# Substitutions in a nanobody against a DUF4296 domain-containing protein

The binder covers a largely helical surface on a DUF4296 domain-containing protein from Chitinophagaceae, where aromatic and aliphatic side chains lie among lysines and arginines. The target sequence may represent just one domain.

Target: MRFLFLSLFFLFSCSGEVPKGVLPPKKMEAVLYDVIRADEWVDFASLQDSTFRKFSKRTALYDSVFRLHSISKDDYRKSMSFYQGRPDLLKEILGSLKAKSDTALKRLNDTTKHL

Starting nanobody (VHH), 114 residues: DVQLQESGGGLVQAGGSLRLSCAASGSISDFESTGWWRQAPGKEREFVARINYFGNPTLADSVKGRFTISIDSAENTLALQMNRLKPEDTAVYYCFAKDDDDYWGQGTQVTVSS

All structures here, and all gains, losses and ties, are computed estimates rather than measurements. Numbering runs sequentially along each chain, not by an antibody scheme. Each mutant is built on and compared with the reference, the best design so far. Substitutions are always in the binder.

## Ser29Thr + Asn56Leu

Ser29 in CDR1 makes a backbone hydrogen bond with target Lys73, while Asn56 in CDR2 only grazes target Met80 and Gln84. With both substitutions, predicted binding gets better, and this mutant becomes the reference.

Thr29 keeps its bond and adds contact with target Arg77, and Leu56 rests against Met80. Elsewhere, binder Glu32 gains a salt bridge to target Arg58. Added nonpolar contact probably helps, though neither substitution can be credited alone.

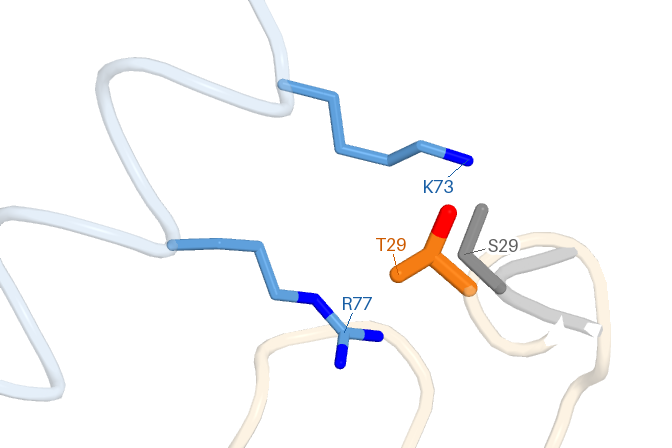
Ser29Thr beside target Lys73 and Arg77, with the old side chain gray, the new one orange and target residues blue. Only one of the repeated predictions is pictured each time, with dashes for its possible hydrogen bonds; the text counts only contacts that most of the models share.

## Leu56Arg

Leu56 lies against target Met80. Once arginine is introduced, the modelled interaction weakens sharply. No reliable pose emerges. A long cationic side chain probably suits neither the nonpolar methionine nor the positive charge of nearby target Arg77.

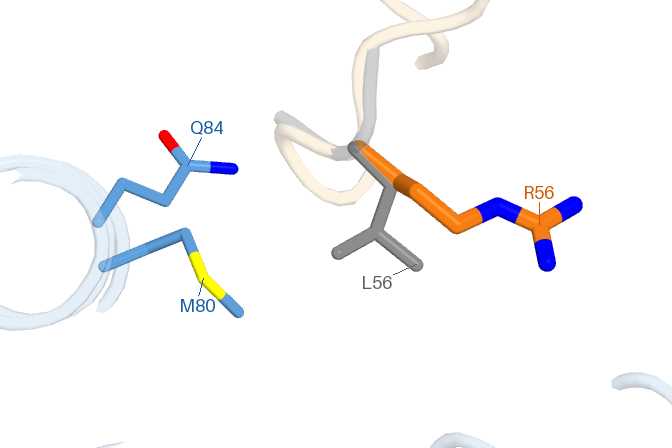
Leu56Arg laid onto the earlier pose, with target Met80 and Gln84.

## Thr29Asp + Glu32Asp + Asp100Thr

Thr29 contacts target Lys73 and Arg77, and Glu32 contacts target Phe55 and Arg58. Asp100 in CDR3 touches target Lys54 and hydrogen-bonds to the Phe55 backbone. The predicted interaction suffers greatly in this mutant.

Its placement is uncertain. The shorter Asp32 may fail to reach Arg58, but any of the substitutions could be responsible.

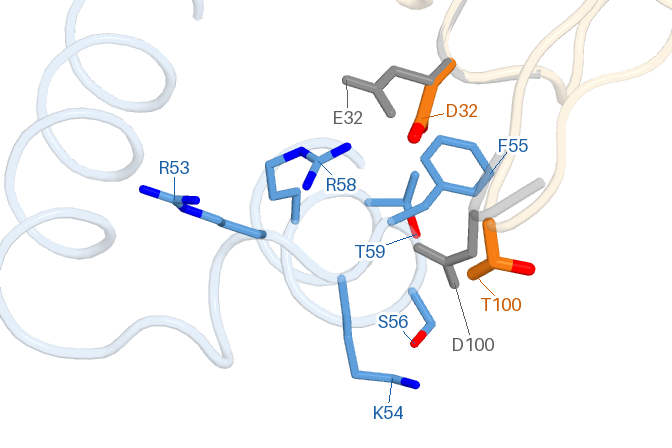
Asp100Thr and Glu32Asp laid onto the earlier pose, with target Arg53, Lys54, Phe55, Arg58 and Thr59.

## Tyr53Asp

Tyr53 in CDR2 nestles among target Phe55, Thr59, Tyr62 and Lys73, and hydrogen-bonds to target Asp63. The computed verdict on aspartate here is much worse binding.

The binder has no dependable pose. Losing the ring likely empties a well-filled site, and the new carboxylate may be repelled by Asp63.

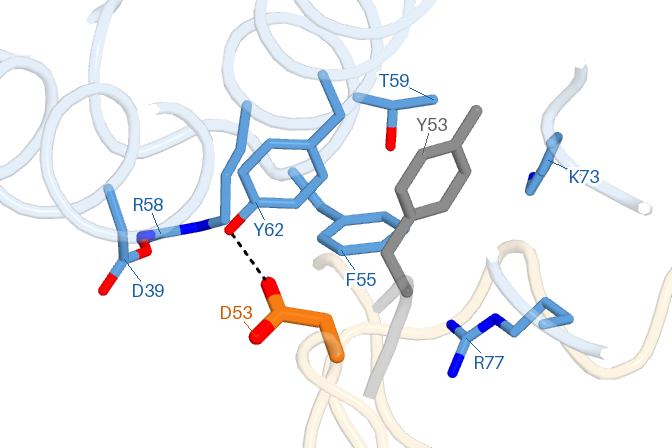
Tyr53Asp with target residues including Phe55, Thr59, Tyr62 and Lys73.

## Phe54Tyr

Phe54 in CDR2 sits in a hydrophobic patch formed by target Val35, Tyr62, Phe66 and Tyr76. The tyrosine mutant is expected to lose affinity.

Only a hydroxyl is added, yet the pose becomes unreliable. The patch may have no room for it, or no partner to repay its loss of water.

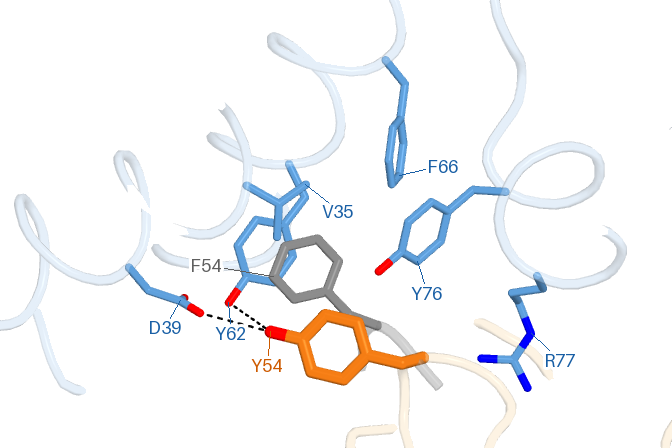
Phe54Tyr among target Val35, Tyr62, Phe66 and Tyr76.

## Ser33Gly + Asn52Asp + Tyr53Arg

Ser33 has no stable target contact, Asn52 makes a backbone hydrogen bond with target Arg77, and Tyr53 fills its site beside target Tyr62. With these three replaced, predicted binding gets far worse.

No convincing complex forms in the model. Loss of the Tyr53 ring is the likeliest cause, since Tyr53Asp alone does similar harm.

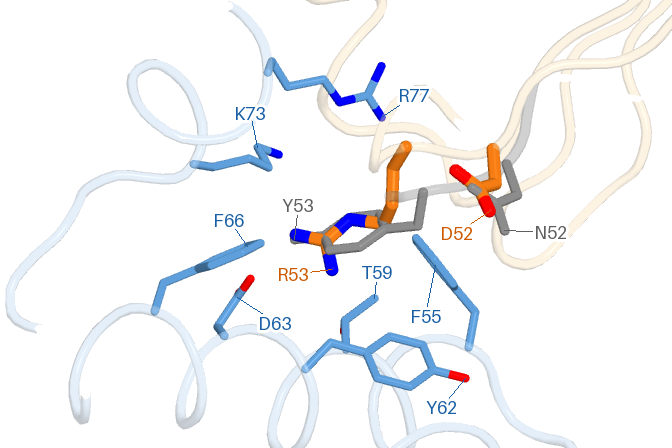
Tyr53Arg and Asn52Asp laid onto the earlier pose, with target Tyr62, Asp63, Lys73 and Arg77.

## Phe54Ser

Phe54 leans on target Val35 and the neighbouring aromatic rings. Once serine takes its place, the computed interaction weakens.

The pose is again unresolved, and serine is probably too small and polar to cover the patch. Taken with the tyrosine mutant, this suggests a need for a large, wholly nonpolar side chain.

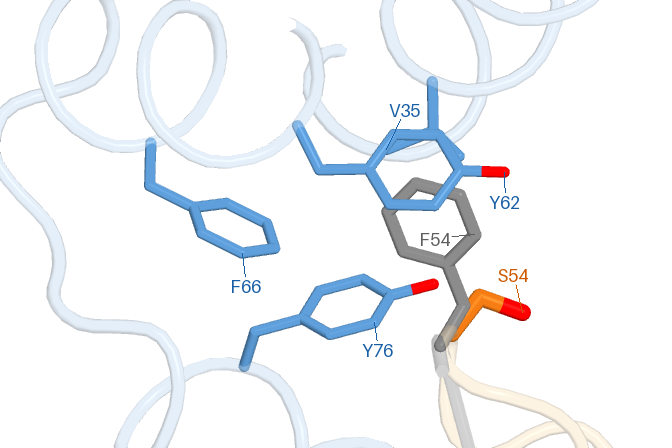
Phe54Ser facing target Val35, Tyr62, Phe66 and Tyr76.

## Tyr53Asn + Asp99Ala

Tyr53 reaches target Asp63 with its hydroxyl, and both it and Asp99 in CDR3 touch target Phe55. The modelled interaction suffers badly on replacing the pair.

No trustworthy pose results. Asparagine can hydrogen-bond but likely lacks tyrosine's reach and flat surface. The contribution of Asp99Ala cannot be separated.

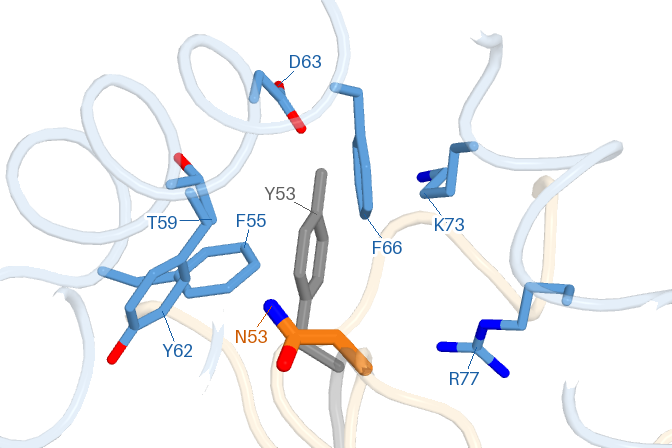
Tyr53Asn laid onto the earlier pose, with target Phe55, Thr59, Tyr62 and Asp63.

## Phe31Tyr + Gly55Val

Phe31 in CDR1 just brushes target Phe55, and Gly55 in CDR2 lies at the fringe of target Arg77, Met80 and Gln84. Predicted binding holds about steady, so the reference stays.

Tyr31 remains peripheral. Val55 presses against Arg77 and Met80 and makes a backbone hydrogen bond with Gln84. These extra contacts bring no net gain, and the model does not reveal why.

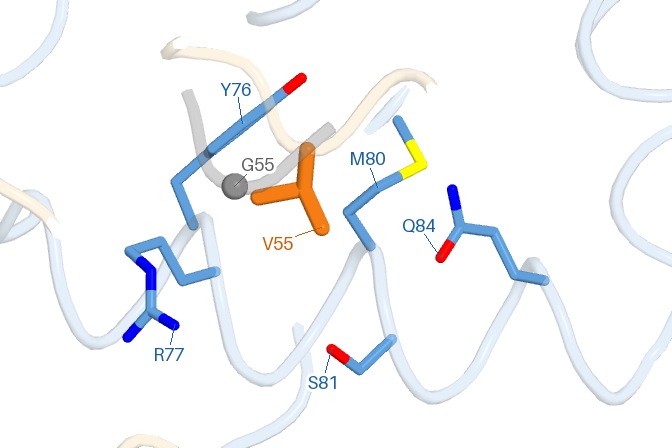
Gly55Val near target Arg77, Met80 and Gln84.

## Leu56Val

Leu56 covers target Met80. The valine mutant is expected to keep roughly the affinity of the reference, and it is not carried forward.

Val56 still meets Met80, although binder Phe54 loses contact with target Phe66 and its backbone bond with target Tyr76. Position 56 seems to accept either aliphatic side chain.

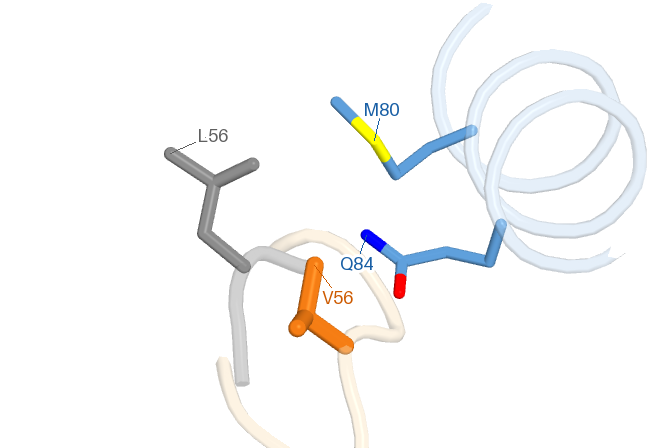
Leu56Val with target Met80 and Gln84.

## Glu32Asp + Asn52Asp + Tyr53Arg

Glu32 pairs with target Arg58, Asn52 bonds through the backbone with target Arg77, and Tyr53 lies along target Thr59 and Tyr62. For this combination, predicted binding gets much worse.

The model cannot place the binder with confidence. Arginine probably substitutes poorly for the ring so close to target Lys73, though the other substitutions may contribute.

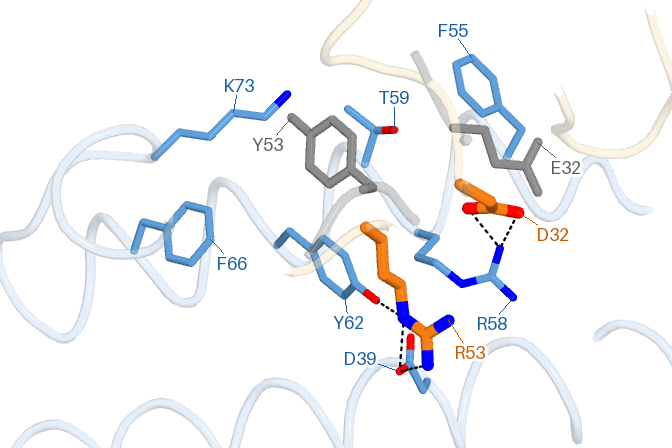
Tyr53Arg and Glu32Asp with target Phe55, Arg58, Tyr62 and Lys73.

## Asp100Tyr

Asp100 touches target Lys54 and Phe55 and accepts a hydrogen bond from the latter's backbone. Once tyrosine is introduced, the modelled interaction weakens.

The pose shifts, and Tyr100 lies against target Arg53 and Lys57 instead. Binder Glu32 and Tyr53 both leave target Phe55. The bulky ring may force a rearrangement that its new contacts do not repay.

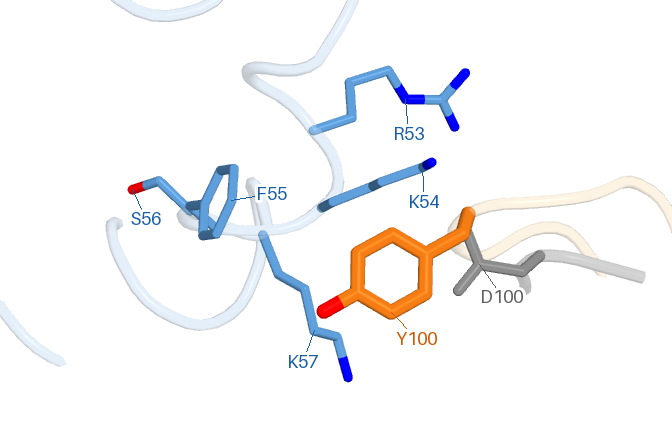
Asp100Tyr beside target Arg53, Lys54, Phe55 and Lys57.

## Thr29Ser + Tyr53His

Thr29 touches target Arg77, and both it and Tyr53 contact target Lys73. The predicted interaction suffers heavily with this pair of substitutions.

No firm pose is found. Because the starting design already carries Ser29, histidine is the stronger suspect. Its smaller, more polar ring may neither fill the site nor reach target Asp63.

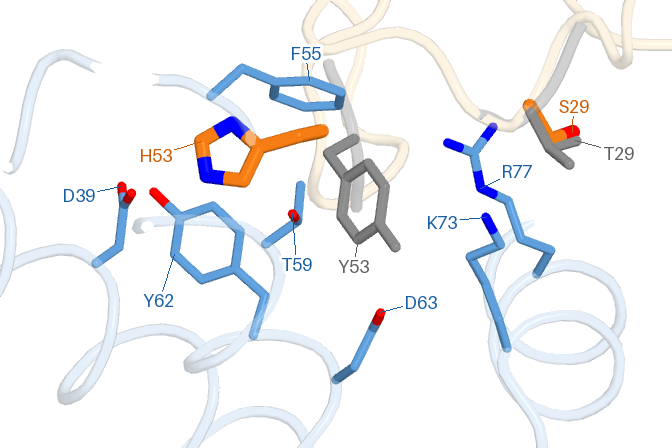
Tyr53His and Thr29Ser laid onto the earlier pose, with target Tyr62, Asp63, Lys73 and Arg77.

## Phe54Gln + Gly55Gln + Asp99Ile

Phe54 occupies the hydrophobic patch, Gly55 skims target Met80, and Asp99 touches target Phe55. The computed verdict for the triple mutant is worse binding.

Its pose is uncertain. A polar amide at position 54 could explain this, in line with the serine and tyrosine results, but it is not tested alone.

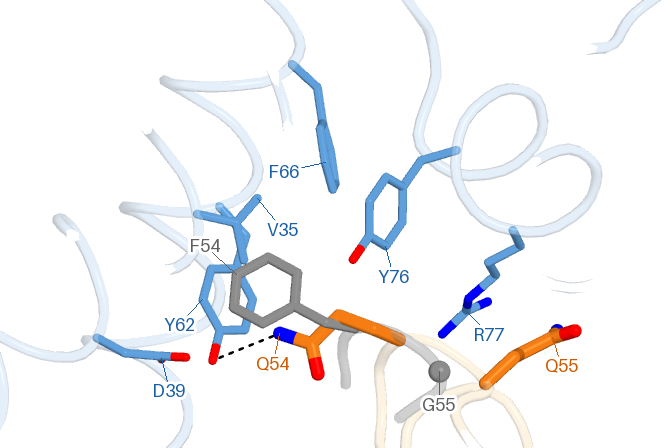
Phe54Gln and Gly55Gln with target Val35, Tyr62, Phe66, Tyr76 and Arg77.

## Thr29Ser + Glu32Ser + Tyr53Ile

Thr29 lies by target Arg77, Glu32 bridges to target Arg58, and Tyr53 bonds to target Asp63. This mutant is predicted to lose a great deal of affinity.

The binder finds no settled position. Isoleucine offers neither ring nor hydroxyl, and Ser32 cannot form a salt bridge, so both losses may matter.

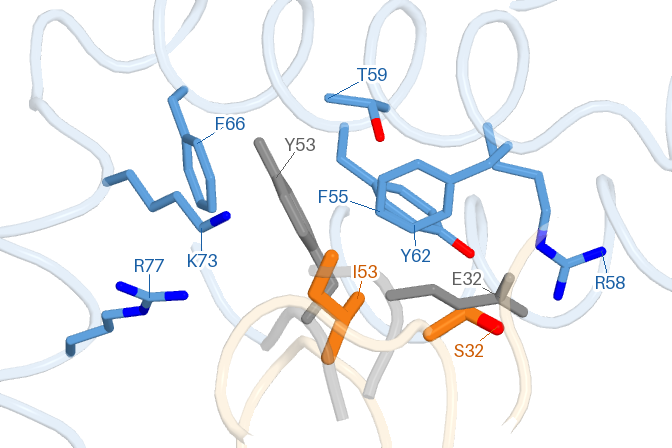
Tyr53Ile and Glu32Ser with target Phe55, Arg58, Thr59 and Tyr62.

## Asp30Ala

Asp30 in CDR1 forms a salt bridge with target Lys73. With alanine there, predicted binding gets worse.

Ala30 makes only glancing contact with target Phe55 and Lys73, and the bridge from binder Glu32 to target Arg58 also disappears. The aspartate likely helps hold CDR1 against the basic surface in this pose.

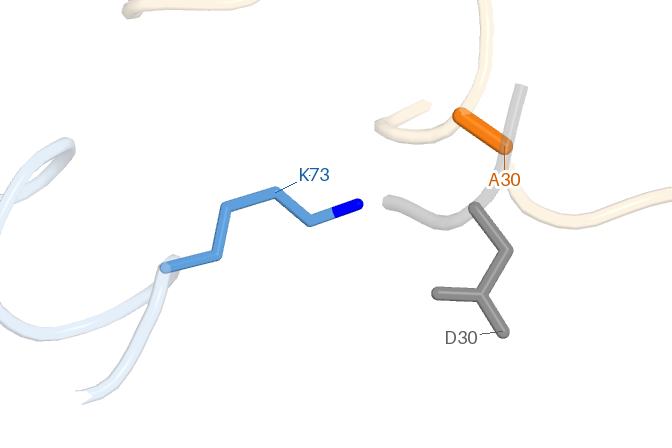
Asp30Ala next to target Lys73.

## Phe31Leu + Asn52Asp + Asp100Gln

Phe31 hardly meets target Phe55, Asn52 has its backbone bond with target Arg77, and Asp100 contacts target Lys54 and Phe55. Once all three are replaced, the modelled interaction strengthens, and this mutant becomes the reference.

The pose shifts. Leu31 stays marginal, Asp52 has no stable target contact, and Gln100 rests on Lys54. Binder Leu56 now also reaches target Arg77 and Ser81, while the salt bridges of binder Asp30 and Glu32 are lost.

The contacts do not clearly explain the gain, and no substitution is isolated. Still, Asn52Asp is tolerated here, which points further toward Tyr53Arg in the earlier mutants containing both.

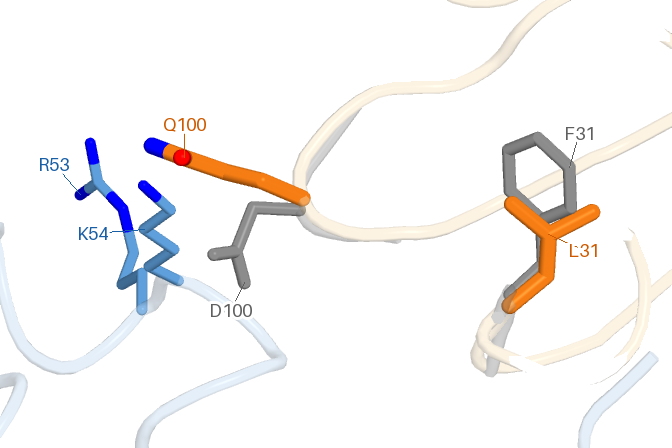
Asp100Gln and Phe31Leu with target Arg53 and Lys54, the old binder laid onto the new pose.

## Tyr53Asp + Thr58Asn

In the new reference, Tyr53 still lies among target Phe55, Thr59, Tyr62 and Lys73, and Thr58 in CDR2 touches target Leu115. The predicted interaction suffers severely when both are changed.

No credible pose remains. The ring appears just as necessary after the shift, and the effect of Thr58Asn is unknown.

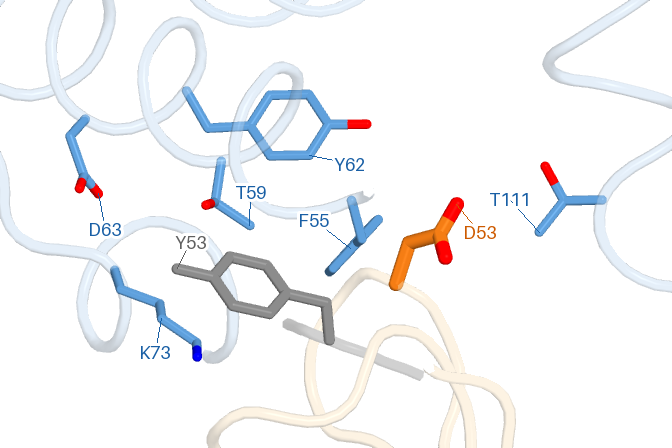
Tyr53Asp laid onto the earlier pose, with target Phe55, Thr59, Tyr62 and Lys73.

## Asp102Gly

Asp102 in CDR3 has no lasting contact with the target. The computed verdict on glycine is greatly improved binding, and this mutant becomes the reference.

Gly102 makes no stable contact either, but the pose shifts again. Binder Glu32 regains its salt bridge with target Arg58, and binder Tyr53 regains its hydrogen bond to target Asp63, while both leave target Phe55. The effect is probably indirect: glycine may let CDR3 relax, or removing a charge may ease repulsion within this acidic loop.

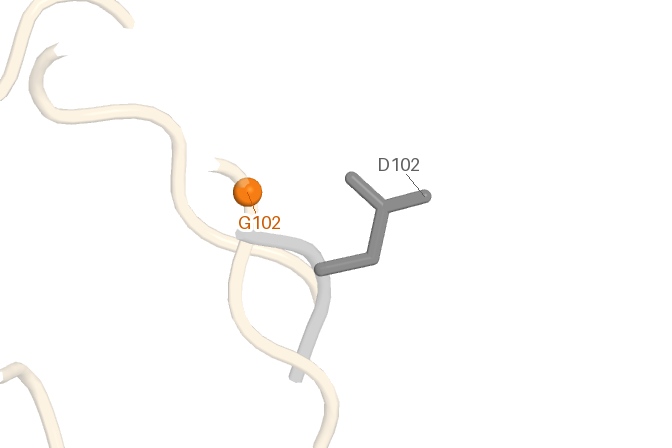
Asp102Gly, with no target residue close enough to be drawn.

## The resulting design

The best design overall carries Ser29Thr, Phe31Leu, Asn52Asp, Asn56Leu, Asp100Gln and Asp102Gly. It is predicted to bind far better than the start, with a confidently modelled interface.

Final sequence: DVQLQESGGGLVQAGGSLRLSCAASGSITDLESTGWWRQAPGKEREFVARIDYFGLPTLADSVKGRFTISIDSAENTLALQMNRLKPEDTAVYYCFAKDQDGYWGQGTQVTVSS

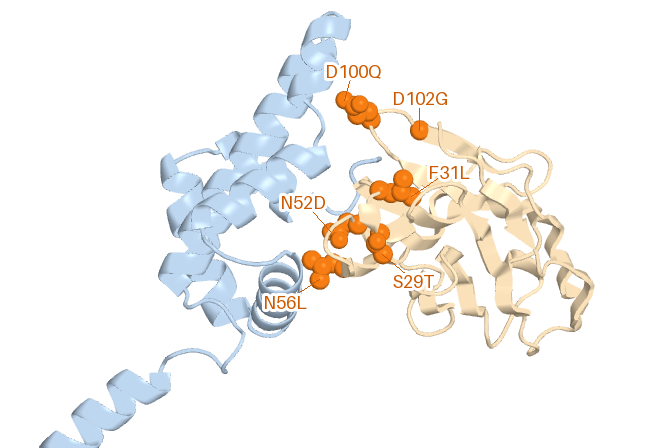
The final complex, with the target pale blue, the binder pale orange and side chains that differ from the start as orange spheres.

## What this target wants from a binder

The predictions favor an aromatic core in CDR2. Binder Tyr53 lies against target Thr59, Tyr62 and Lys73 and hydrogen-bonds to Asp63, while binder Phe54 covers target Tyr62, Phe66 and Tyr76. Every mutant that replaces either fares worse. Beside them, position 56 suits an aliphatic side chain, leucine or valine, against target Met80.

Around this core, the final model pairs acidic groups with basic ones: binder Glu32 with target Arg58, and binder Asp101 with target Arg53. Binder Gln100 bonds to the backbone of that same Arg53, binder Thr29 keeps its backbone bond with target Lys73, and binder Phe96 touches target Leu115. Glycine is favored at position 102, apparently for its effect on the loop.

The predictions argue against losing the tyrosine at 53, adding polarity at 54, or placing arginine at 56. In the earlier pose, they also disfavor tyrosine at 100 and alanine at 30.